Engineer: The target is the TfoX N-terminal domain-containing protein: MESSEQAVAAFHSVAEIFADQDVVLGKTFGAAALMLNKKAIGCLHGEKMAFKLGRDSARHAEALSLPGATLFDPSGMGRPFKDWVEIPLAEAADWLDFGRAAVQAQQSG

The starting minibinder is: SKLEKLRKEFKKMLKKVDELELRNFLINNYDPDEEEAIEKMNKEELIQKLWDLIYDYAGGKPEKIKEYMKRSALFQSLKNQ

A model of the two together, with the target as the first chain:
């Protein structure tokens, strides 16, 4: 899935904030990803960022309440990753906050 | 058989995918209880587990498995190389 220059720039801006917390850029799910301890915690999929928040967490529910947010389904065949929420570029102002939540969730688990 | 030939093609293609990407895809397709077992798998075991996952999802139907291989992000990453 191809991403616009705006989406790529916004994604990189988020990634830079977490560089000092051992979050590195990688590739997974066919997409550019945020990796922590060899596990994906976020990615840029088309015009949306997806974050691993945990299916039972308050942050997961908060993310799903955002306009256009859905469970992340990188297969496209109706089998979404239950722990992940995909948030559109229109809501990119919240990407940093949910990136922080994803880092915290991975560090706790 | 048609299914066995497809299984071999499936595995041949995924051998080209980085082990870390296969592991991350699997970890996120299962409940947290499965994560420890997946962490201990080698690449060959990860690919077999992925086949089992997709086979089950497809109801064993070769045409659905082929569609998955065309559309899945894992296989699409190979097309961009």
């Amino acid at each position: 899935m191809e991403s616009s220059e705006q989406a790529v720039a916004a994604f990189h801006s988020v990634a830079e904030i977490f560089a000092d917390q051992d979050v590195v850029l990688g590739k997974t799910f066919g997409a550019a990803a945020l990796m922590l301890n060899k596990k994906a915690i976020g990615c840029l999929h088309g015009e949306k960022m997806a974050f691993k928040l945990g299916r039972d967490s308050a942050r997961h529910a908060e993310a799903l309440s955002l306009p256009g947010a859905t469970l992340f389904d990188p297969s496209g065949m109706g089998r979404p990753f239950k722990d992940w929420v995909e948030i559109p570029l229109a809501e990119a102002a919240d990407w940093l906050d949910f990136g922080r939540a994803a880092v915290q969730a991975q560090q706790s688990g | 058989s048609k299914l066995e030939k497809l299984r071999k093609e499936f595995k041949k293609m995924l051998k080209k995918v980085d082990e870390l990407e296969l592991r991350n895809f699997l970890i996120n397709n299962y409940d947290p209880d499965e994560e420890e077992a997946i962490e201990k798998m080698n690449k060959e075991e990860l690919i077999q587990k992925l086949w089992d996952l997709i086979y089950d999802y497809a109801g064993g139907k070769p045409e659905k498995i082929k569609e998955y291989m065309k559309r899945s992000a894992l296989f699409q990453s190979l097309k961009n190389q």

Analyst: Every structure and binding effect here is a computed estimate, not a measurement.

Engineer: Binder N28, in helix 2, hydrogen-bonds to target K52 and W84 and rests against F81 and W84. Would I regret ordering N28M?

Analyst: Probably; predicted binding gets far worse. No reliable bound arrangement emerges, perhaps because methionine cannot reproduce the amide's hydrogen bonds.

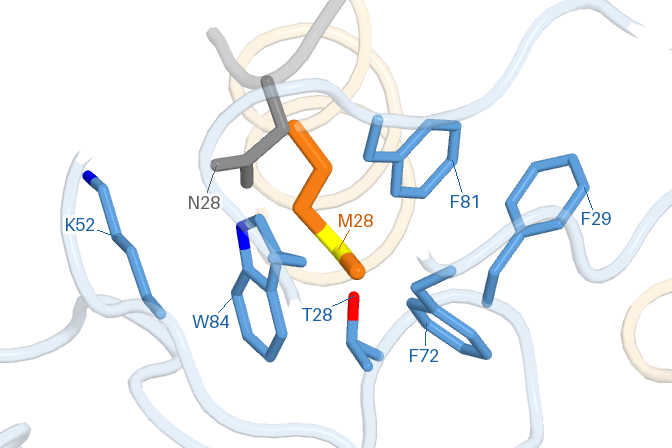
N28M near target F29, K52, F81 and W84, with the old side chain gray, the new one orange and target residues blue. In every panel, a dashed line is a polar contact in that particular model; the text goes by what most predictions agree on, which may be fewer bonds.

Engineer: Binder E35, in helix 3, forms a salt bridge with target K39. What is the expected outcome of E35R?

Analyst: Greatly diminished binding, with no convincing placement on the target. Reversing the charge likely turns attraction to that lysine into repulsion.

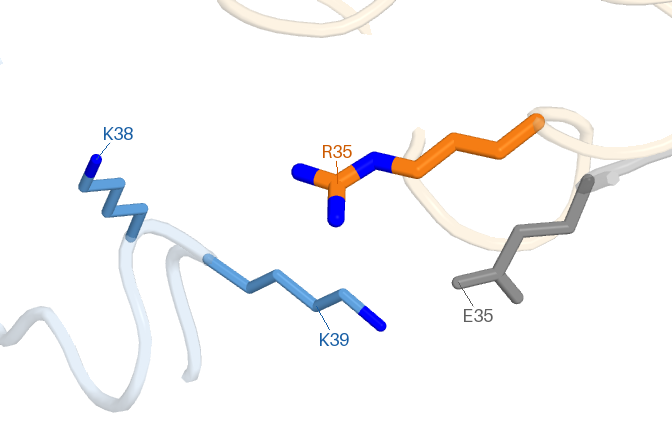
E35R beside target K38 and K39.

Engineer: Back at binder N28, with its bonds to target K52 and W84, does N28E hurt?

Analyst: Yes, predicted binding suffers badly. Glutamate keeps the bond to target W84, pairs with K52 and touches F29 and F81, but sits near the negative D83. That repulsion may outweigh the salt bridge.

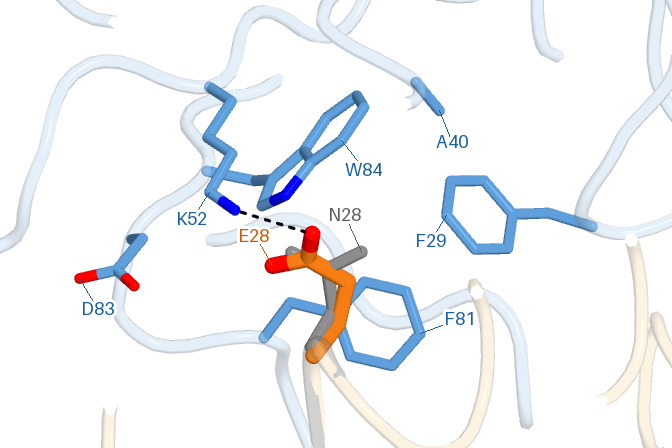
N28E among target F29, K52, F81, D83 and W84.

Engineer: Binder S72, in a loop, only grazes target S75. Verdict on S72T?

Analyst: Neutral, as modelled. Threonine touches target S75 and hydrogen-bonds to its backbone, apparently for little net gain. The starting design remains the parent, the one we build on.

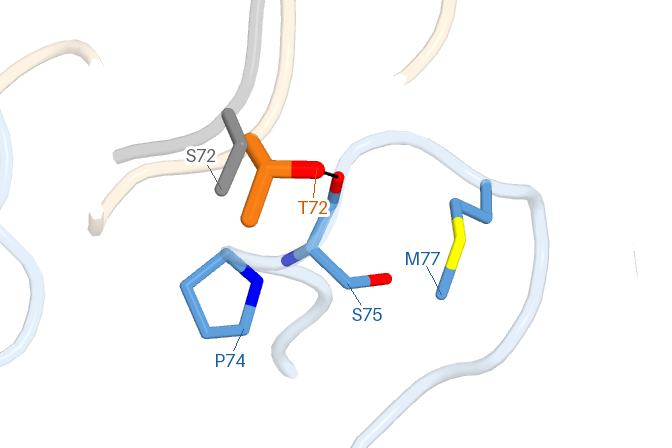
S72T beside target P74, S75 and M77.

Engineer: Binder I54, in helix 4, has no consistent target contact. Is binding diminished in the I54F design?

Analyst: No, it is predicted to be enhanced, and this becomes the parent. Binder F54 and L53 both reach target M77, although binder F25 loses target F29 and binder Y57 loses its bond to M77's backbone. The larger ring probably helps cover the nonpolar methionine.

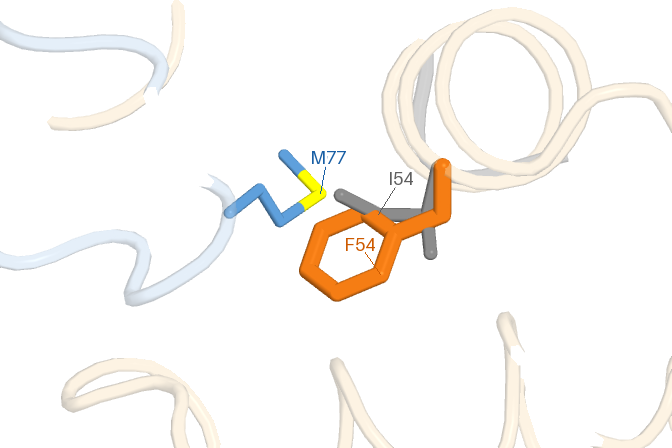
I54F beside target M77.

Engineer: Binder Y57, also in helix 4, lies against target M77 and R79. What happens if we go with Y57E?

Analyst: Predicted binding improves, so the parent now carries I54F and Y57E. Glutamate keeps both contacts and adds a salt bridge to target R79, the likely source of the gain. Binder S72 also picks up a hydrogen bond to target S75's backbone.

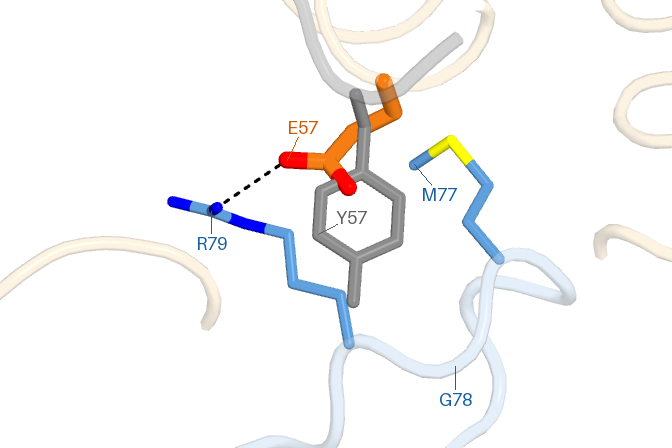
Y57E beside target M77, G78 and R79.

Engineer: Binder N28 still bonds to target K52 and W84. Would I regret ordering N28M on this parent?

Analyst: Probably; modelled binding is again far worse, with no dependable docking. The helix 4 gains seemingly cannot make up for losing asparagine's hydrogen bonds.

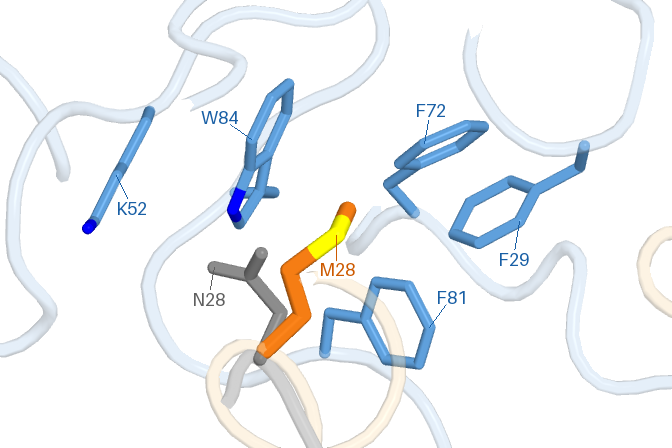
N28M among target F29, K52, F81 and W84.

Engineer: Binder P32, in helix 3, leans on target R55. What outcome is expected from P32W?

Analyst: Probably diminished binding. Tryptophan finds no lasting target contact. It may be too bulky here, and proline's rigidity may help shape the start of the helix.

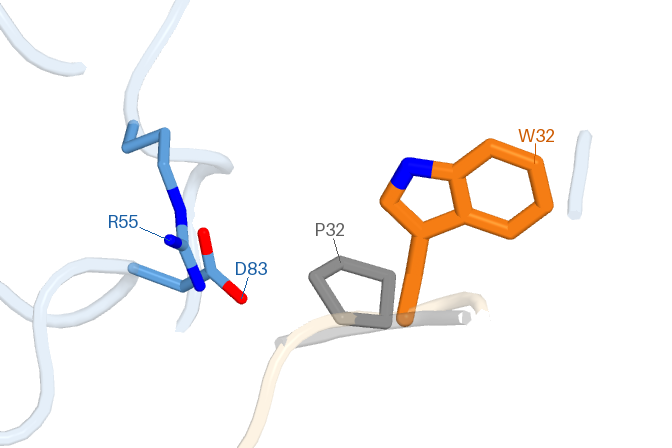
P32W near target R55 and D83.

Engineer: Binder L53, in helix 4, touches target M77 and R79. Does L53Y hurt?

Analyst: Yes, it hurts predicted binding. Tyrosine keeps only target M77. Binder N29 loses its hydrogen bonds to target R79, and binder S72 its bond to target S75, though binder R71 gains one to target G76's backbone. The ring plausibly nudges target R79 away from its partners.

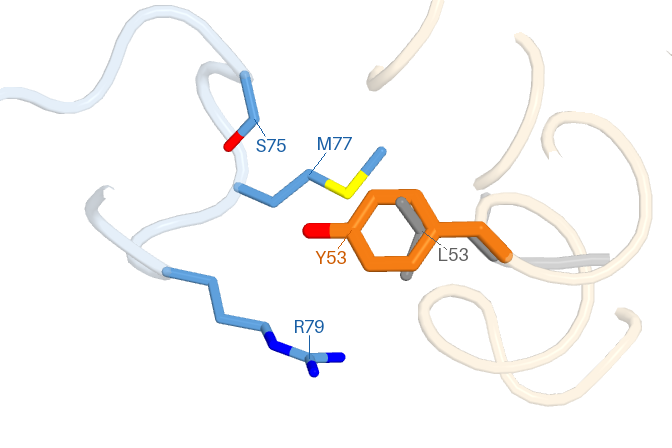
L53Y near target S75, M77 and R79.

Engineer: Binder R71, in helix 5, sits against target G76. Verdict on R71K?

Analyst: Neutral in the prediction. Lysine keeps that contact and the positive charge, suggesting that arginine's particular shape adds little.

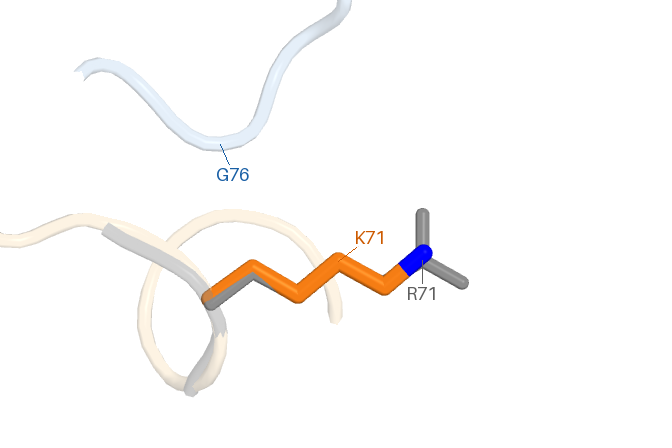
R71K beside target G76.

Engineer: At that same contact with target G76, is binding diminished by the binder replacement R71S?

Analyst: No, it is expected to stay about level. Serine still touches target G76 and hydrogen-bonds to its backbone, so neither length nor charge seems necessary here.

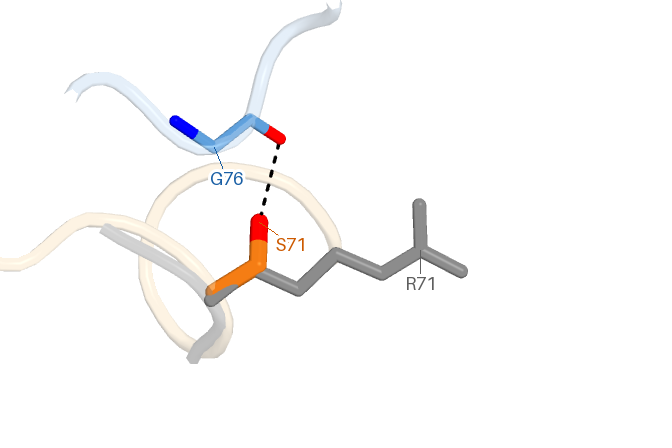
R71S beside target G76.

Engineer: Binder F54 rests on target M77. What happens if we go with F54Y?

Analyst: Nothing really; computed binding is roughly unchanged. Tyrosine stays on target M77 and adds a hydrogen bond to S75's backbone. The shared ring probably does the useful work, and the parent keeps phenylalanine.

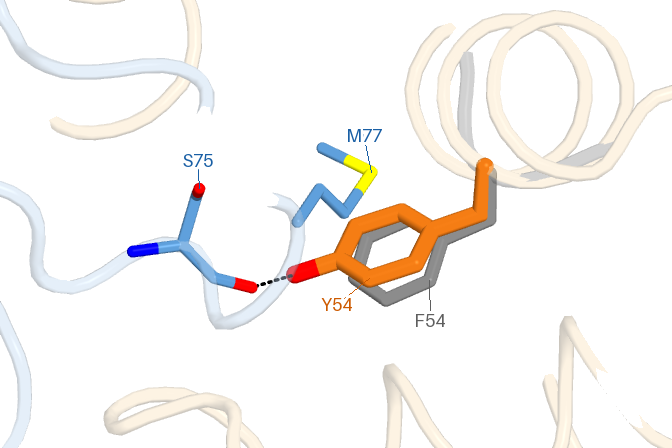
F54Y beside target S75 and M77.

Engineer: Binder N29, in helix 2, hydrogen-bonds to target R79 and touches F81. Is N29Y something I'd regret ordering?

Analyst: Not really; predicted binding is about the same. Tyrosine lies against target S75, R79 and F81 without those bonds. Binder L53 loses target M77 and R79, and binder S72 its bond to target S75, while binder S77's backbone bonds to target K27. Gains and losses may cancel.

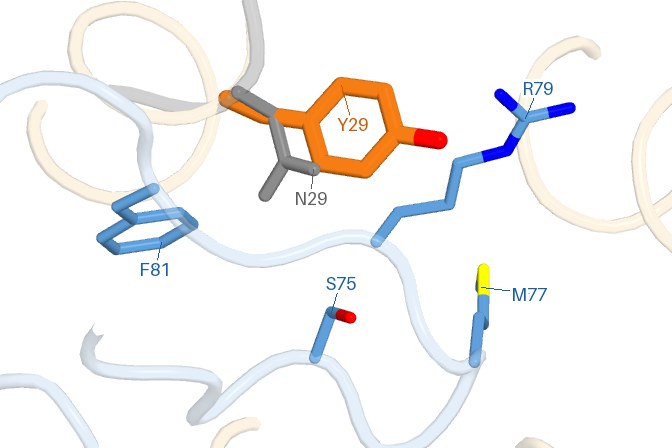
N29Y among target S75, M77, R79 and F81.

Engineer: Binder E21, in helix 2, contacts target K27 and T28. What is the expected outcome of E21L?

Analyst: Probably weaker binding. Leucine retains only target T28, and binder N29 slips off target F81. An acidic side chain likely suits this polar spot beside a lysine better than a greasy one.

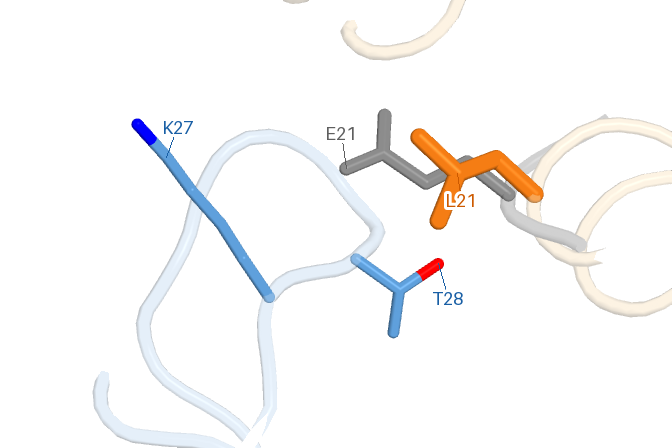
E21L beside target K27 and T28.

Engineer: Binder L74, in helix 6, just brushes target P74. Does L74F hurt?

Analyst: Yes, modelled binding drops. Phenylalanine reaches target F29 and binder S77 meets target G30, but binder A73 loses its contact with F29. The ring may displace a snugger fit by the small alanine.

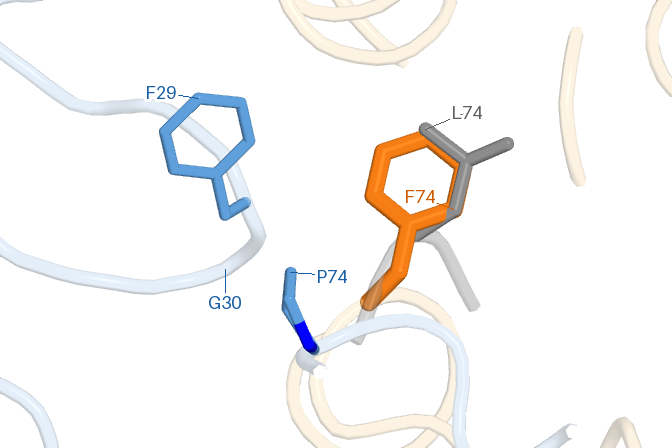
L74F near target F29, G30 and P74.

Engineer: Binder L20, in helix 2, nestles against target M35 and K38. Verdict on L20Y?

Analyst: Predicted to be neutral. Tyrosine keeps target M35 and hydrogen-bonds to K27's backbone but loses K38, while binder F25 loses target F81. It looks like an even trade.

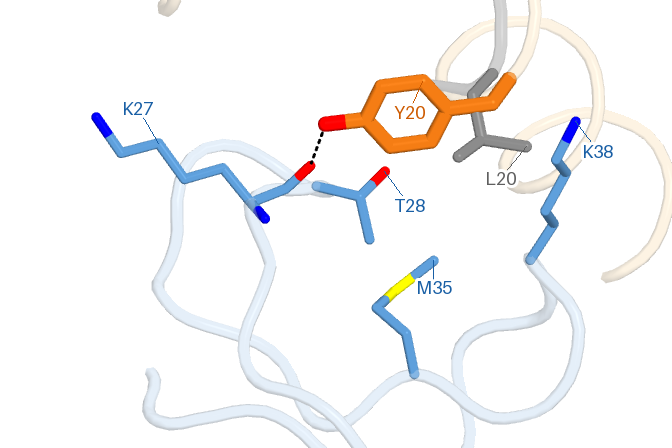
L20Y among target K27, T28, M35 and K38.

Engineer: Which design is best overall?

Analyst: The parent with I54F and Y57E, which has a confidently modelled interface and is predicted to bind far better than the start: SKLEKLRKEFKKMLKKVDELELRNFLINNYDPDEEEAIEKMNKEELIQKLWDLFYDEAGGKPEKIKEYMKRSALFQSLKNQ

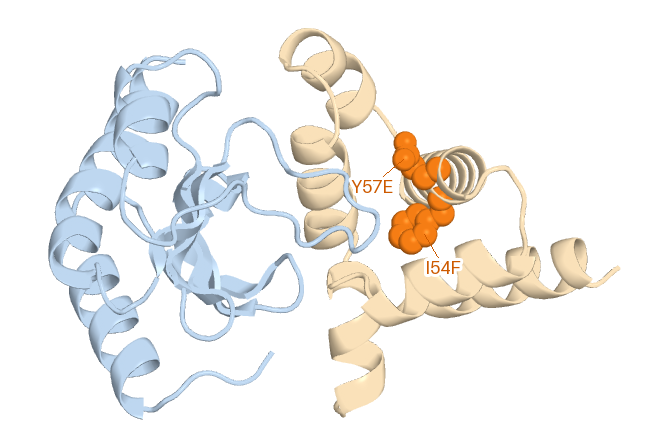
The whole final complex, target pale blue and binder pale orange, with the I54F and Y57E side chains as orange spheres.

Engineer: What does this target want from a binder?

Analyst: The predictions favor asparagine at binder position 28, a small neutral amide bonded to target K52 and W84. They favor glutamate near the target's positive residues: binder position 35 by target K39, 57 by R79 and 21 by K27. They also favor an aromatic ring at binder position 54 over target M77, leucine beside it at 53, and proline at 32 against target R55.

Binder positions 20, 29, 71 and 72 tolerate the replacements tried, though new hydrogen bonds to the target's backbone bring no clear predicted gain. The predictions argue against methionine or glutamate at binder position 28, a positive charge at 35, leucine at 21, and bulky rings at 32, 53 or 74, where they appear to cost existing contacts.